The site on this bacterial UDP-glucose 4-epimerase posed a mixed chemical problem. It combined a strand, whose backbone offered hydrogen bonds, with a greasy helix face and loops bearing charged side chains. A nanobody had to cover the nonpolar surface without stripping water from polar groups and leaving them unpartnered.

Target sequence: MSAFSGKTLMITGGTGSFGNTVLKHFLMTDIGEIRIFSRDEKKQDDMRHEIQAKYPEYASKVQFYIGDVRNI

Starting nanobody: QVQLVESGGGLVQAGGSLRLSCAASGRTSDILVMGWFRQAQGKEREFVATISLIDGRTYYTNSVKGRFTISRDDATNTVYLQMNSLKPEDTAIYYCAASNIYLTDYEFPGPESLYWGQGTQVTVSS

A model of the two together, with the target as the first chain:
Amino acid sequence: MSAFSGKTLMITGGTGSFGNTVLKHFLMTDIGEIRIFSRDEKKQDDMRHEIQAKYPEYASKVQFYIGDVRNI
Amino acid sequence: QVQLVESGGGLVQAGGSLRLSCAASGRTSDILVMGWFRQAQGKEREFVATISLIDGRTYYTNSVKGRFTISRDDATNTVYLQMNSLKPEDTAIYYCAASNIYLTDYEFPGPESLYWGQGTQVTVSS
């Protein structure tokens, strides 16, 4: 059984330098889903395009959400 | 920045109970999970309990299951650890921890996203 299969990773402030680092650490694992919460639509769009260009086989795992997870 | 302040520690006889509190202040809207760790003299800090601020799920290390209960008061950004049936081996400094990363059904996602309190001493005498 894999370590992260079926699990969801949630990251707040996830379009900053730290969020990108955490994302790269988990992206190519067996993690089921990565949810990135932030208020910066431009950075989310840049990040989405970068993931699609550099890691196309993993891009579907990453979901972006505008706003604070506790207020959605 | 997030600040965590623990309280409720002290000296108690074996078989007794204590309730620890951890109040979070600052930019608390980014916190997804809170929990407790403990460190006994001469040992590494170890995980005790966690609670998700998203879905309320809890996770406990095996040695405390059935004796300790973690809970949260959403109105006050405060997390509690109710410790019952205390044993001398529970003696430790108890630290509150918080993170902006949550991995479902996992004790904590890793040390790089943890905020720590100053710790509160729990001493269980025989």

All structures and outcomes here came from a structural model and remain plausible but untested predictions. Residues are numbered sequentially along each chain, not by an antibody scheme.

At the start, binder residues 100 to 104, in CDR3, ran alongside the target strand and paired with the backbone of its Thr8, Met10 and Thr12. CDR1 lay near target Thr12, Val69 and Arg70. Each design edited the incumbent, the best binder so far, and was compared with it.

## Design 1: positions 101 and 112

The variant with Ile101 to Val and Glu112 to Phe looked, in the model, like a better binder than the starting nanobody. Binder Glu112 had rested against target Phe18 alone, whereas Phe112 spread across target Phe18, Val22, His25 and Phe26. The shorter Val101 kept target Phe18 and Val22 but gave up Leu9. An aromatic ring probably suited this greasy helix better than a carboxylate, although neither edit was tested alone. Both were carried forward.

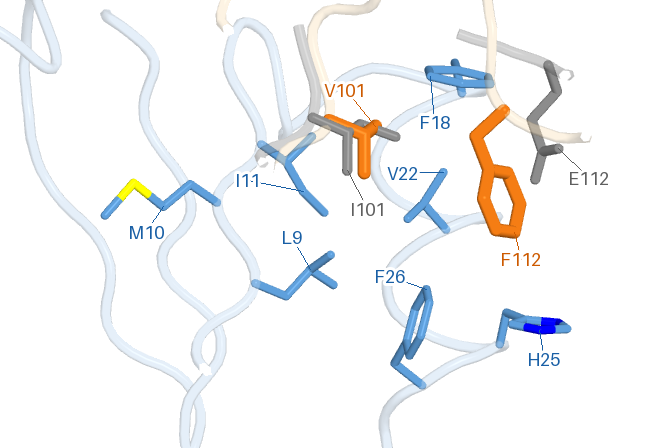
Ile101 to Val and Glu112 to Phe, with old side chains gray, new ones orange, and target residues including Phe18, Val22, His25 and Phe26 blue. Dashes in these pictures mark polar contacts in a single prediction; the text follows the consensus of the predictions, so the two can differ.

## Design 2: position 102

Tyr102 to Pro was modeled next, and it appeared to impair binding severely. Binder Tyr102 had lain against target Met10 and shared a backbone hydrogen bond with it, but the variant could not be placed reliably on the target. Proline lacks an amide hydrogen and restricts the backbone, so it may have disrupted strand pairing as well as removing the ring. The incumbent stood.

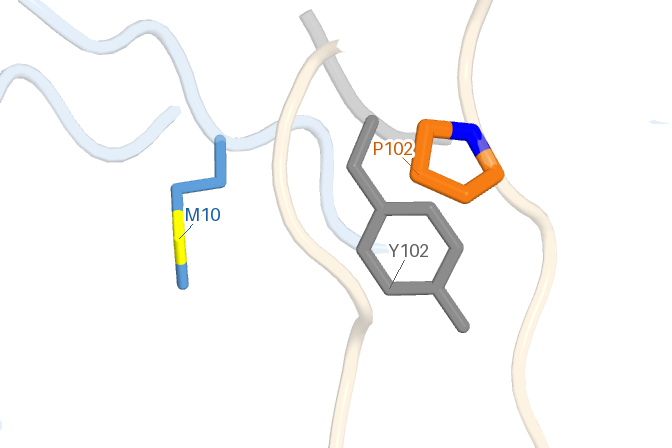
Tyr102 to Pro beside target Met10.

## Design 3: position 104

Changing Thr104 to Ser was predicted to leave the nanobody a weaker binder. Serine preserved both hydrogen bonds to target Thr8 but no longer packed against it, and binder Ile54 and Leu114 also lost contacts. Threonine's extra methyl group adds nonpolar surface and favors an extended backbone, either of which could have mattered. The edit was dropped.

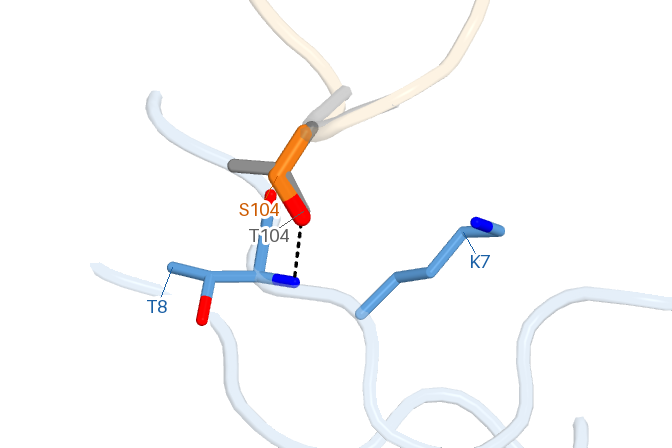
Thr104 to Ser beside target Lys7 and Thr8.

## Design 4: positions 100, 103, 106 and 114

The variant combining Asn100 to Thr, Leu103 to Phe, Tyr106 to Lys and Leu114 to Lys looked like a worse binder in the model. Binder Thr100 traded packing on target Phe18 for Thr12, and Phe103 added target Ile31. Binder Lys106 only grazed target Ala3 and Phe4, where tyrosine had covered Phe4 and Lys7, while Lys114 stayed against target Phe18. Placing charges beside nonpolar surface may have been costly, but the four effects could not be separated. None of the edits was kept.

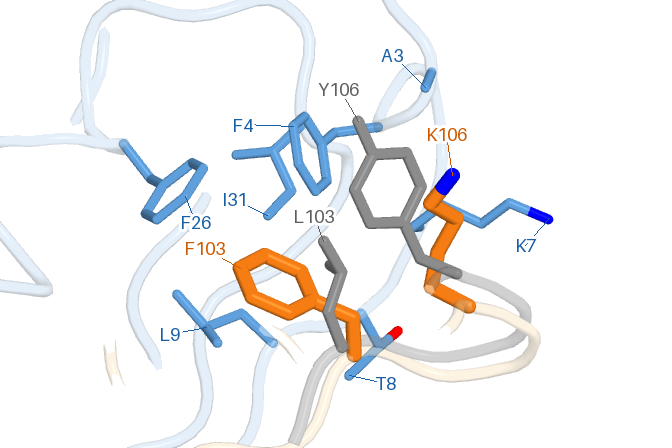
Leu103 to Phe and Tyr106 to Lys among target Phe4, Lys7, Leu9, Phe26 and Ile31.

## Design 5: position 111

Here the modeled edit was Pro111 to Gln, and it appeared to enhance binding. This CDR3 proline had made no lasting contact, and glutamine merely brushed target His25, so the contacts explained little. Removing proline's constraint may have let the loop settle more comfortably. Gln111 joined the incumbent.

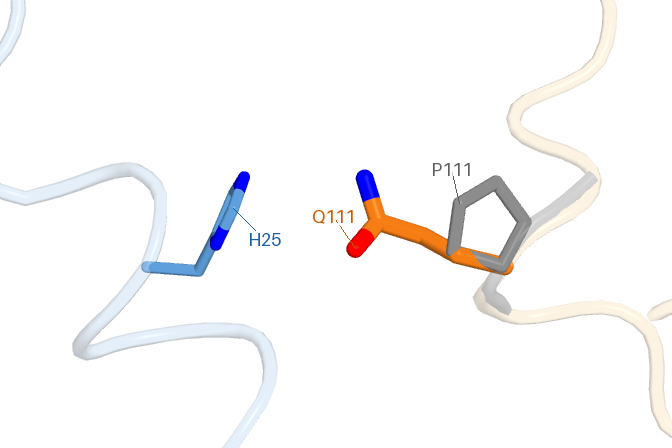
Pro111 to Gln near target His25.

## Design 6: positions 54 and 104

Changing Ile54 to Val and Thr104 to Ser was expected to weaken binding. In CDR2, Val54 retained target Val69 and added Met10, while binder Ser104 this time kept both its hydrogen bonds and its packing with target Thr8. The contacts did not account for the decline, though it echoed the result for serine alone. The incumbent was unchanged.

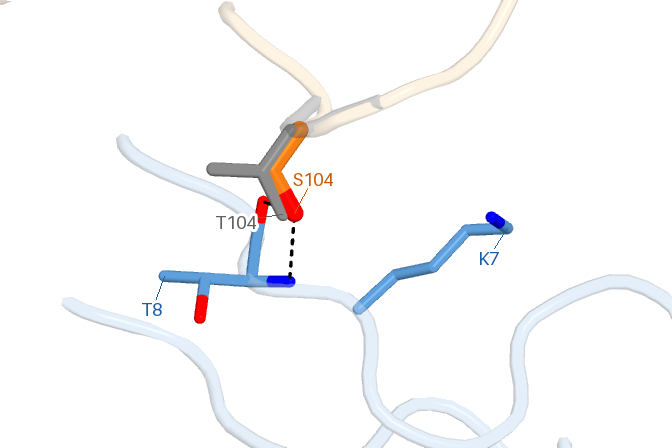
Thr104 to Ser with target Lys7 and Thr8.

## Design 7: position 102

The Tyr102 to Arg variant looked like a far worse binder by prediction. Where tyrosine had packed and paired with target Met10, arginine yielded no dependable arrangement of the complex. Unlike proline, arginine can make normal backbone hydrogen bonds, so the two results together suggested that the tyrosine side chain itself mattered. Binder Tyr102 stayed.

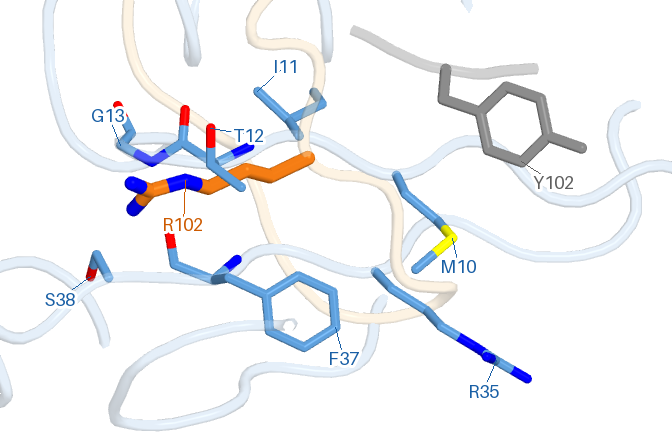
Tyr102 to Arg, laid onto the earlier design's pose, near target Met10, Thr12, Arg35 and Phe37.

## Design 8: positions 29, 32, 103 and 112

Modeled together, Ser29 to Asn, Leu32 to Ser, Leu103 to Met and Phe112 to Tyr appeared to impair binding greatly. In CDR1, position 29 lost its backbone hydrogen bond to target Arg70, and Ser32 retained little of leucine's contact with target Met10, Ile11, Thr12 and Val69. Binder Met103 reached more target residues and Tyr112 hydrogen-bonded to target His25, yet these gains did not rescue the design. Losing the nonpolar cover of binder Leu32 was a plausible but unisolated cause. All four edits were discarded.

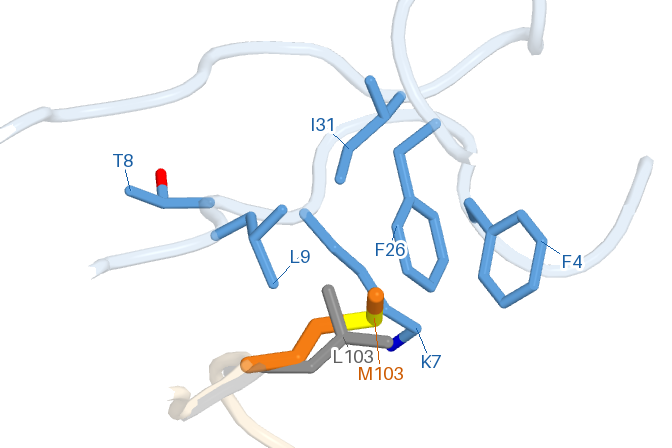
Leu103 to Met among target Phe4, Lys7, Leu9, Phe26 and Ile31.

## Design 9: positions 30, 100, 104 and 113

Introducing Asp30 to Leu, Asn100 to Thr, Thr104 to Ser and Ser113 to Phe was predicted to make the nanobody a stronger binder. Binder Leu30 kept aspartate's contacts with target Thr12, and Thr100 now packed there too, leaving target Phe18. Binder Ser104 exchanged its contacts with target Thr8 for a backbone hydrogen bond to Lys7, while position 113 remained free of stable contact.

Less polar surroundings for target Thr12 may have outweighed a cost from serine, but no single edit could be credited. All four were carried forward, showing how an edit that was unfavorable alone can travel with a favorable group.

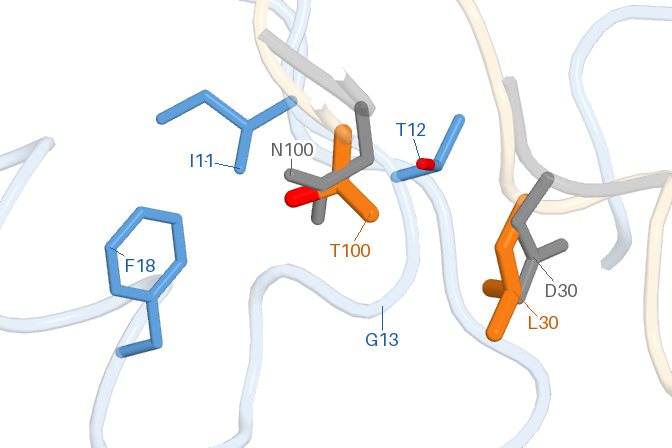
Asn100 to Thr and Asp30 to Leu around target Ile11, Thr12, Gly13 and Phe18.

## Design 10: positions 32, 103, 104 and 112

The variant with Leu32 to Ile, Leu103 to Val, Ser104 to Gln and Phe112 to Val looked like a much worse binder in the model. Binder Ile32 held on to target Met10 and Thr12, and Gln104 regained backbone pairing with target Thr8. However, Val103 lost target Leu9 and Ile31, and Val112 lost target Val22 and His25. The valines were probably too short to reach these surfaces, though neither was tested alone. The incumbent remained.

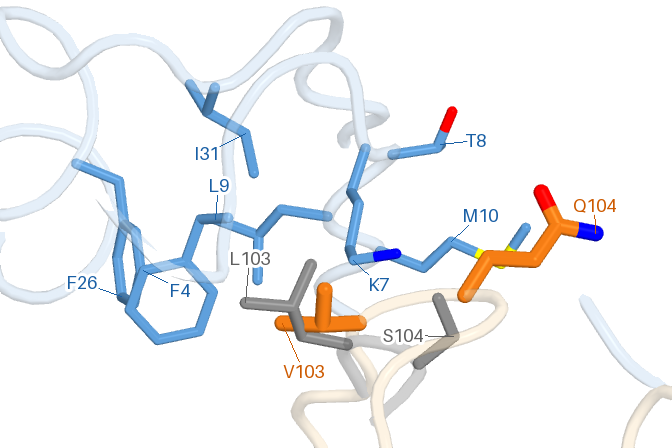
Leu103 to Val and Ser104 to Gln near target Phe4, Lys7, Thr8, Leu9 and Ile31.

## Design 11: position 54

Modeled on its own, Ile54 to Val appeared to leave binding essentially unaffected. Isoleucine had by now only skimmed target Met10 and Val69, and valine settled against Met10. This peripheral position seemed indifferent to one carbon, hinting that serine had been the liability in design 6. The incumbent kept Ile54.

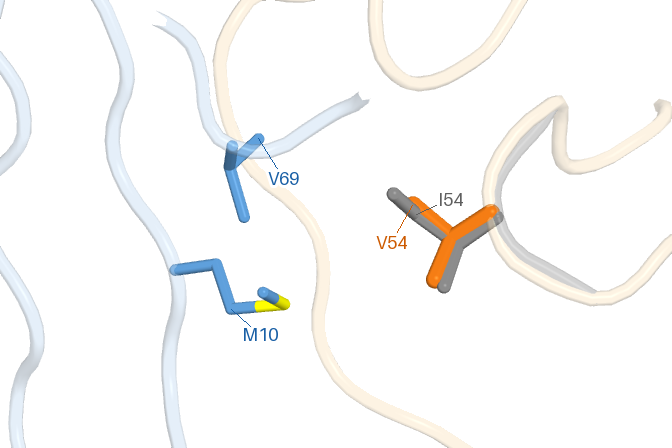
Ile54 to Val beside target Met10 and Val69.

## Design 12: positions 106 and 111

Changing Tyr106 to Gly and Gln111 to Glu was computed to give a weaker binder. Glycine gave up the ring's contact with target Phe4, and binder Glu111, like glutamine, hardly met the target helix. Binder Ser104 recovered its hydrogen bonds to target Thr8. Lost packing, a floppier loop or the new charge could each have offset that gain. Neither edit was retained.

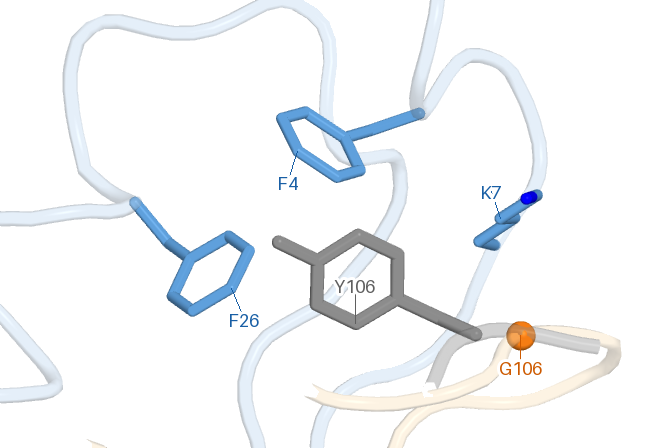
Tyr106 to Gly near target Phe4, Lys7 and Phe26.

## Design 13: position 108

The Phe108 to Leu variant looked, by prediction, like a better binder than the incumbent. This CDR3 phenylalanine had touched target Leu9 and Phe26, whereas leucine made no persistent contact. Nearby, however, binder Ser104 switched from target Lys7 back to two hydrogen bonds with Thr8, and binder Asp105 took over the bond to Lys7. The smaller side chain may have let the loop lie better along the strand, so an edit's value need not lie in its own contacts. Leu108 was adopted.

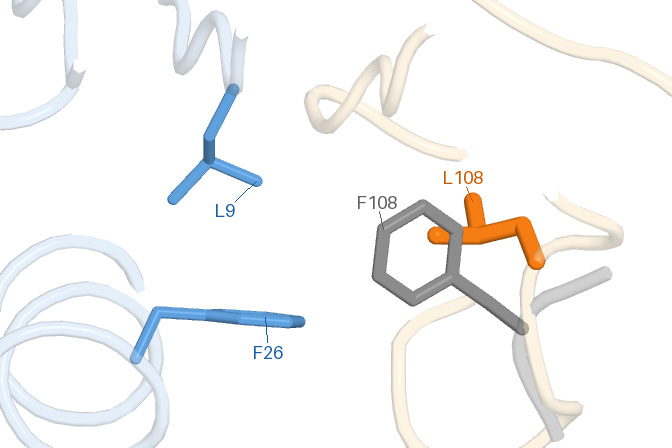
Phe108 to Leu near target Leu9 and Phe26.

## Design 14: position 31

The modeled edit was binder Ile31 to Val, and it appeared to make no real difference to binding. Neither side chain at this CDR1 position engaged the target steadily, which fitted the neutral result. The incumbent stood.

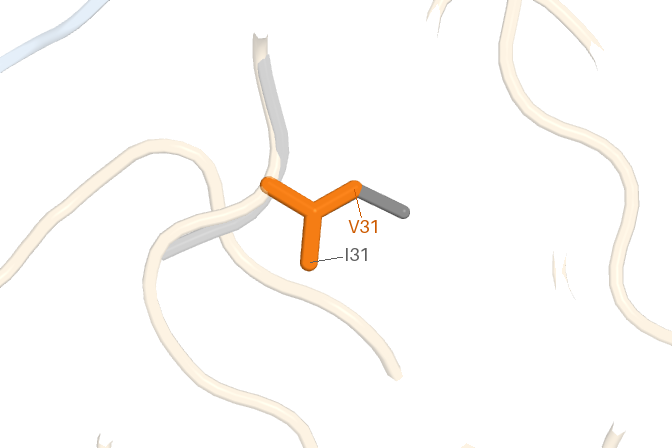
Binder Ile31 to Val, with no target residue close enough to be drawn.

## Design 15: position 106

Changing Tyr106 to Met was predicted to leave an about equally good binder. Methionine lay against target Phe4 and Lys7 just as tyrosine had. Alongside the designs containing lysine and glycine here, this suggested that nonpolar bulk mattered more than aromaticity. Binder Tyr106 was retained.

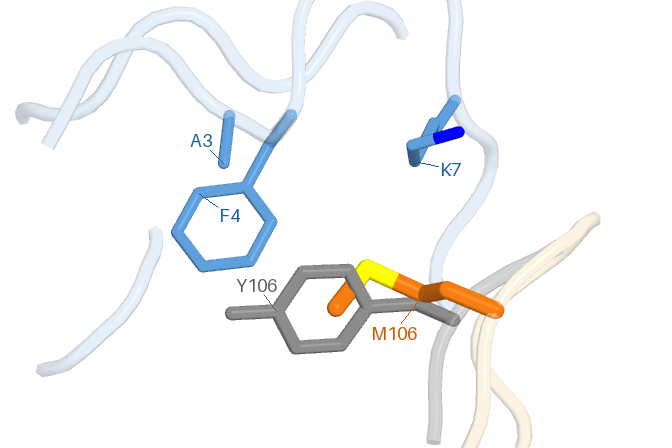
Tyr106 to Met beside target Ala3, Phe4 and Lys7.

## Design 16: position 33

In the model, the Val33 to Thr variant looked like neither a better nor a worse binder. These similarly shaped CDR1 residues both lacked lasting target contact. Small shifts elsewhere, including binder Leu30 easing off target Thr12, had no evident net effect. The edit was not kept.

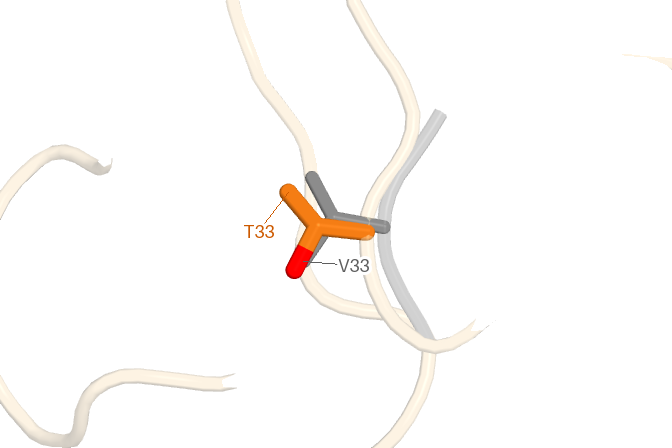
Val33 to Thr, with no target residue near enough to be shown.

## Design 17: position 114

When Leu114 to Ala was modeled, binding appeared about unchanged. Alanine still reached target Phe18, suggesting that this CDR3 contact did not need leucine's full length. The incumbent kept Leu114.

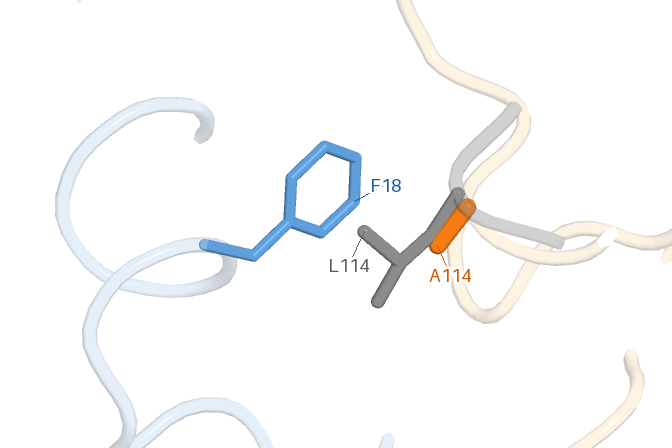
Leu114 to Ala beside target Phe18.

## The best design and what the target favored

Design 13 was the best overall, with a confidently modeled interface and far better predicted binding than the start. It carried Asp30 to Leu, Asn100 to Thr, Ile101 to Val, Thr104 to Ser, Phe108 to Leu, Pro111 to Gln, Glu112 to Phe and Ser113 to Phe.

Final nanobody: QVQLVESGGGLVQAGGSLRLSCAASGRTSLILVMGWFRQAQGKEREFVATISLIDGRTYYTNSVKGRFTISRDDATNTVYLQMNSLKPEDTAIYYCAASTVYLSDYELPGQFFLYWGQGTQVTVSS

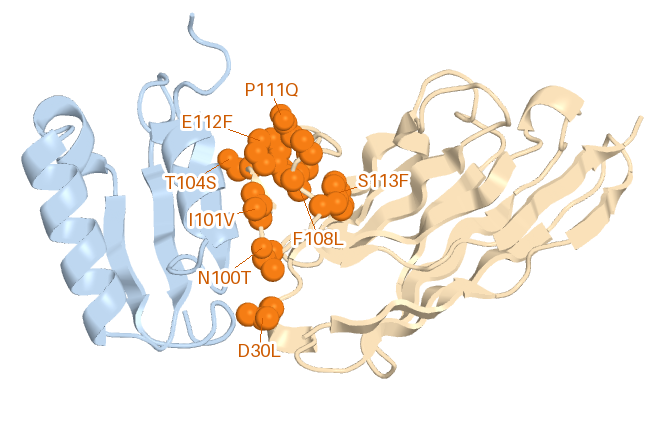
The whole final complex, with the target pale blue, the binder pale orange, and side chains that differ from the start as orange spheres.

The predictions favored a CDR3 whose positions 100, 102 and 104 paired backbone to backbone with target Thr12, Met10 and Thr8. Tyrosine was strongly preferred at binder position 102, and threonine beat serine at 104 in the only isolated comparison, even though the best design carried serine.

Around that strand, the favored binders used substantial nonpolar side chains: Leu32 on target Met10 and Thr12, Leu103 on target Phe4, Leu9 and Phe26, and Phe112 on the target helix, although the evidence for all three came from grouped edits. Binder position 106 accepted tyrosine or methionine against target Phe4 and Lys7. Leu108 and Gln111 helped the binder with little direct contact, while its positions 31, 33, 54 and 114 tolerated the similar or smaller residues tried.

The predictions argued most clearly against proline or arginine at binder position 102. More tentatively, they disfavored serine at 32, valine at 103 and 112, and glycine or lysine at 106, all of which withdrew packing from the target's nonpolar surface.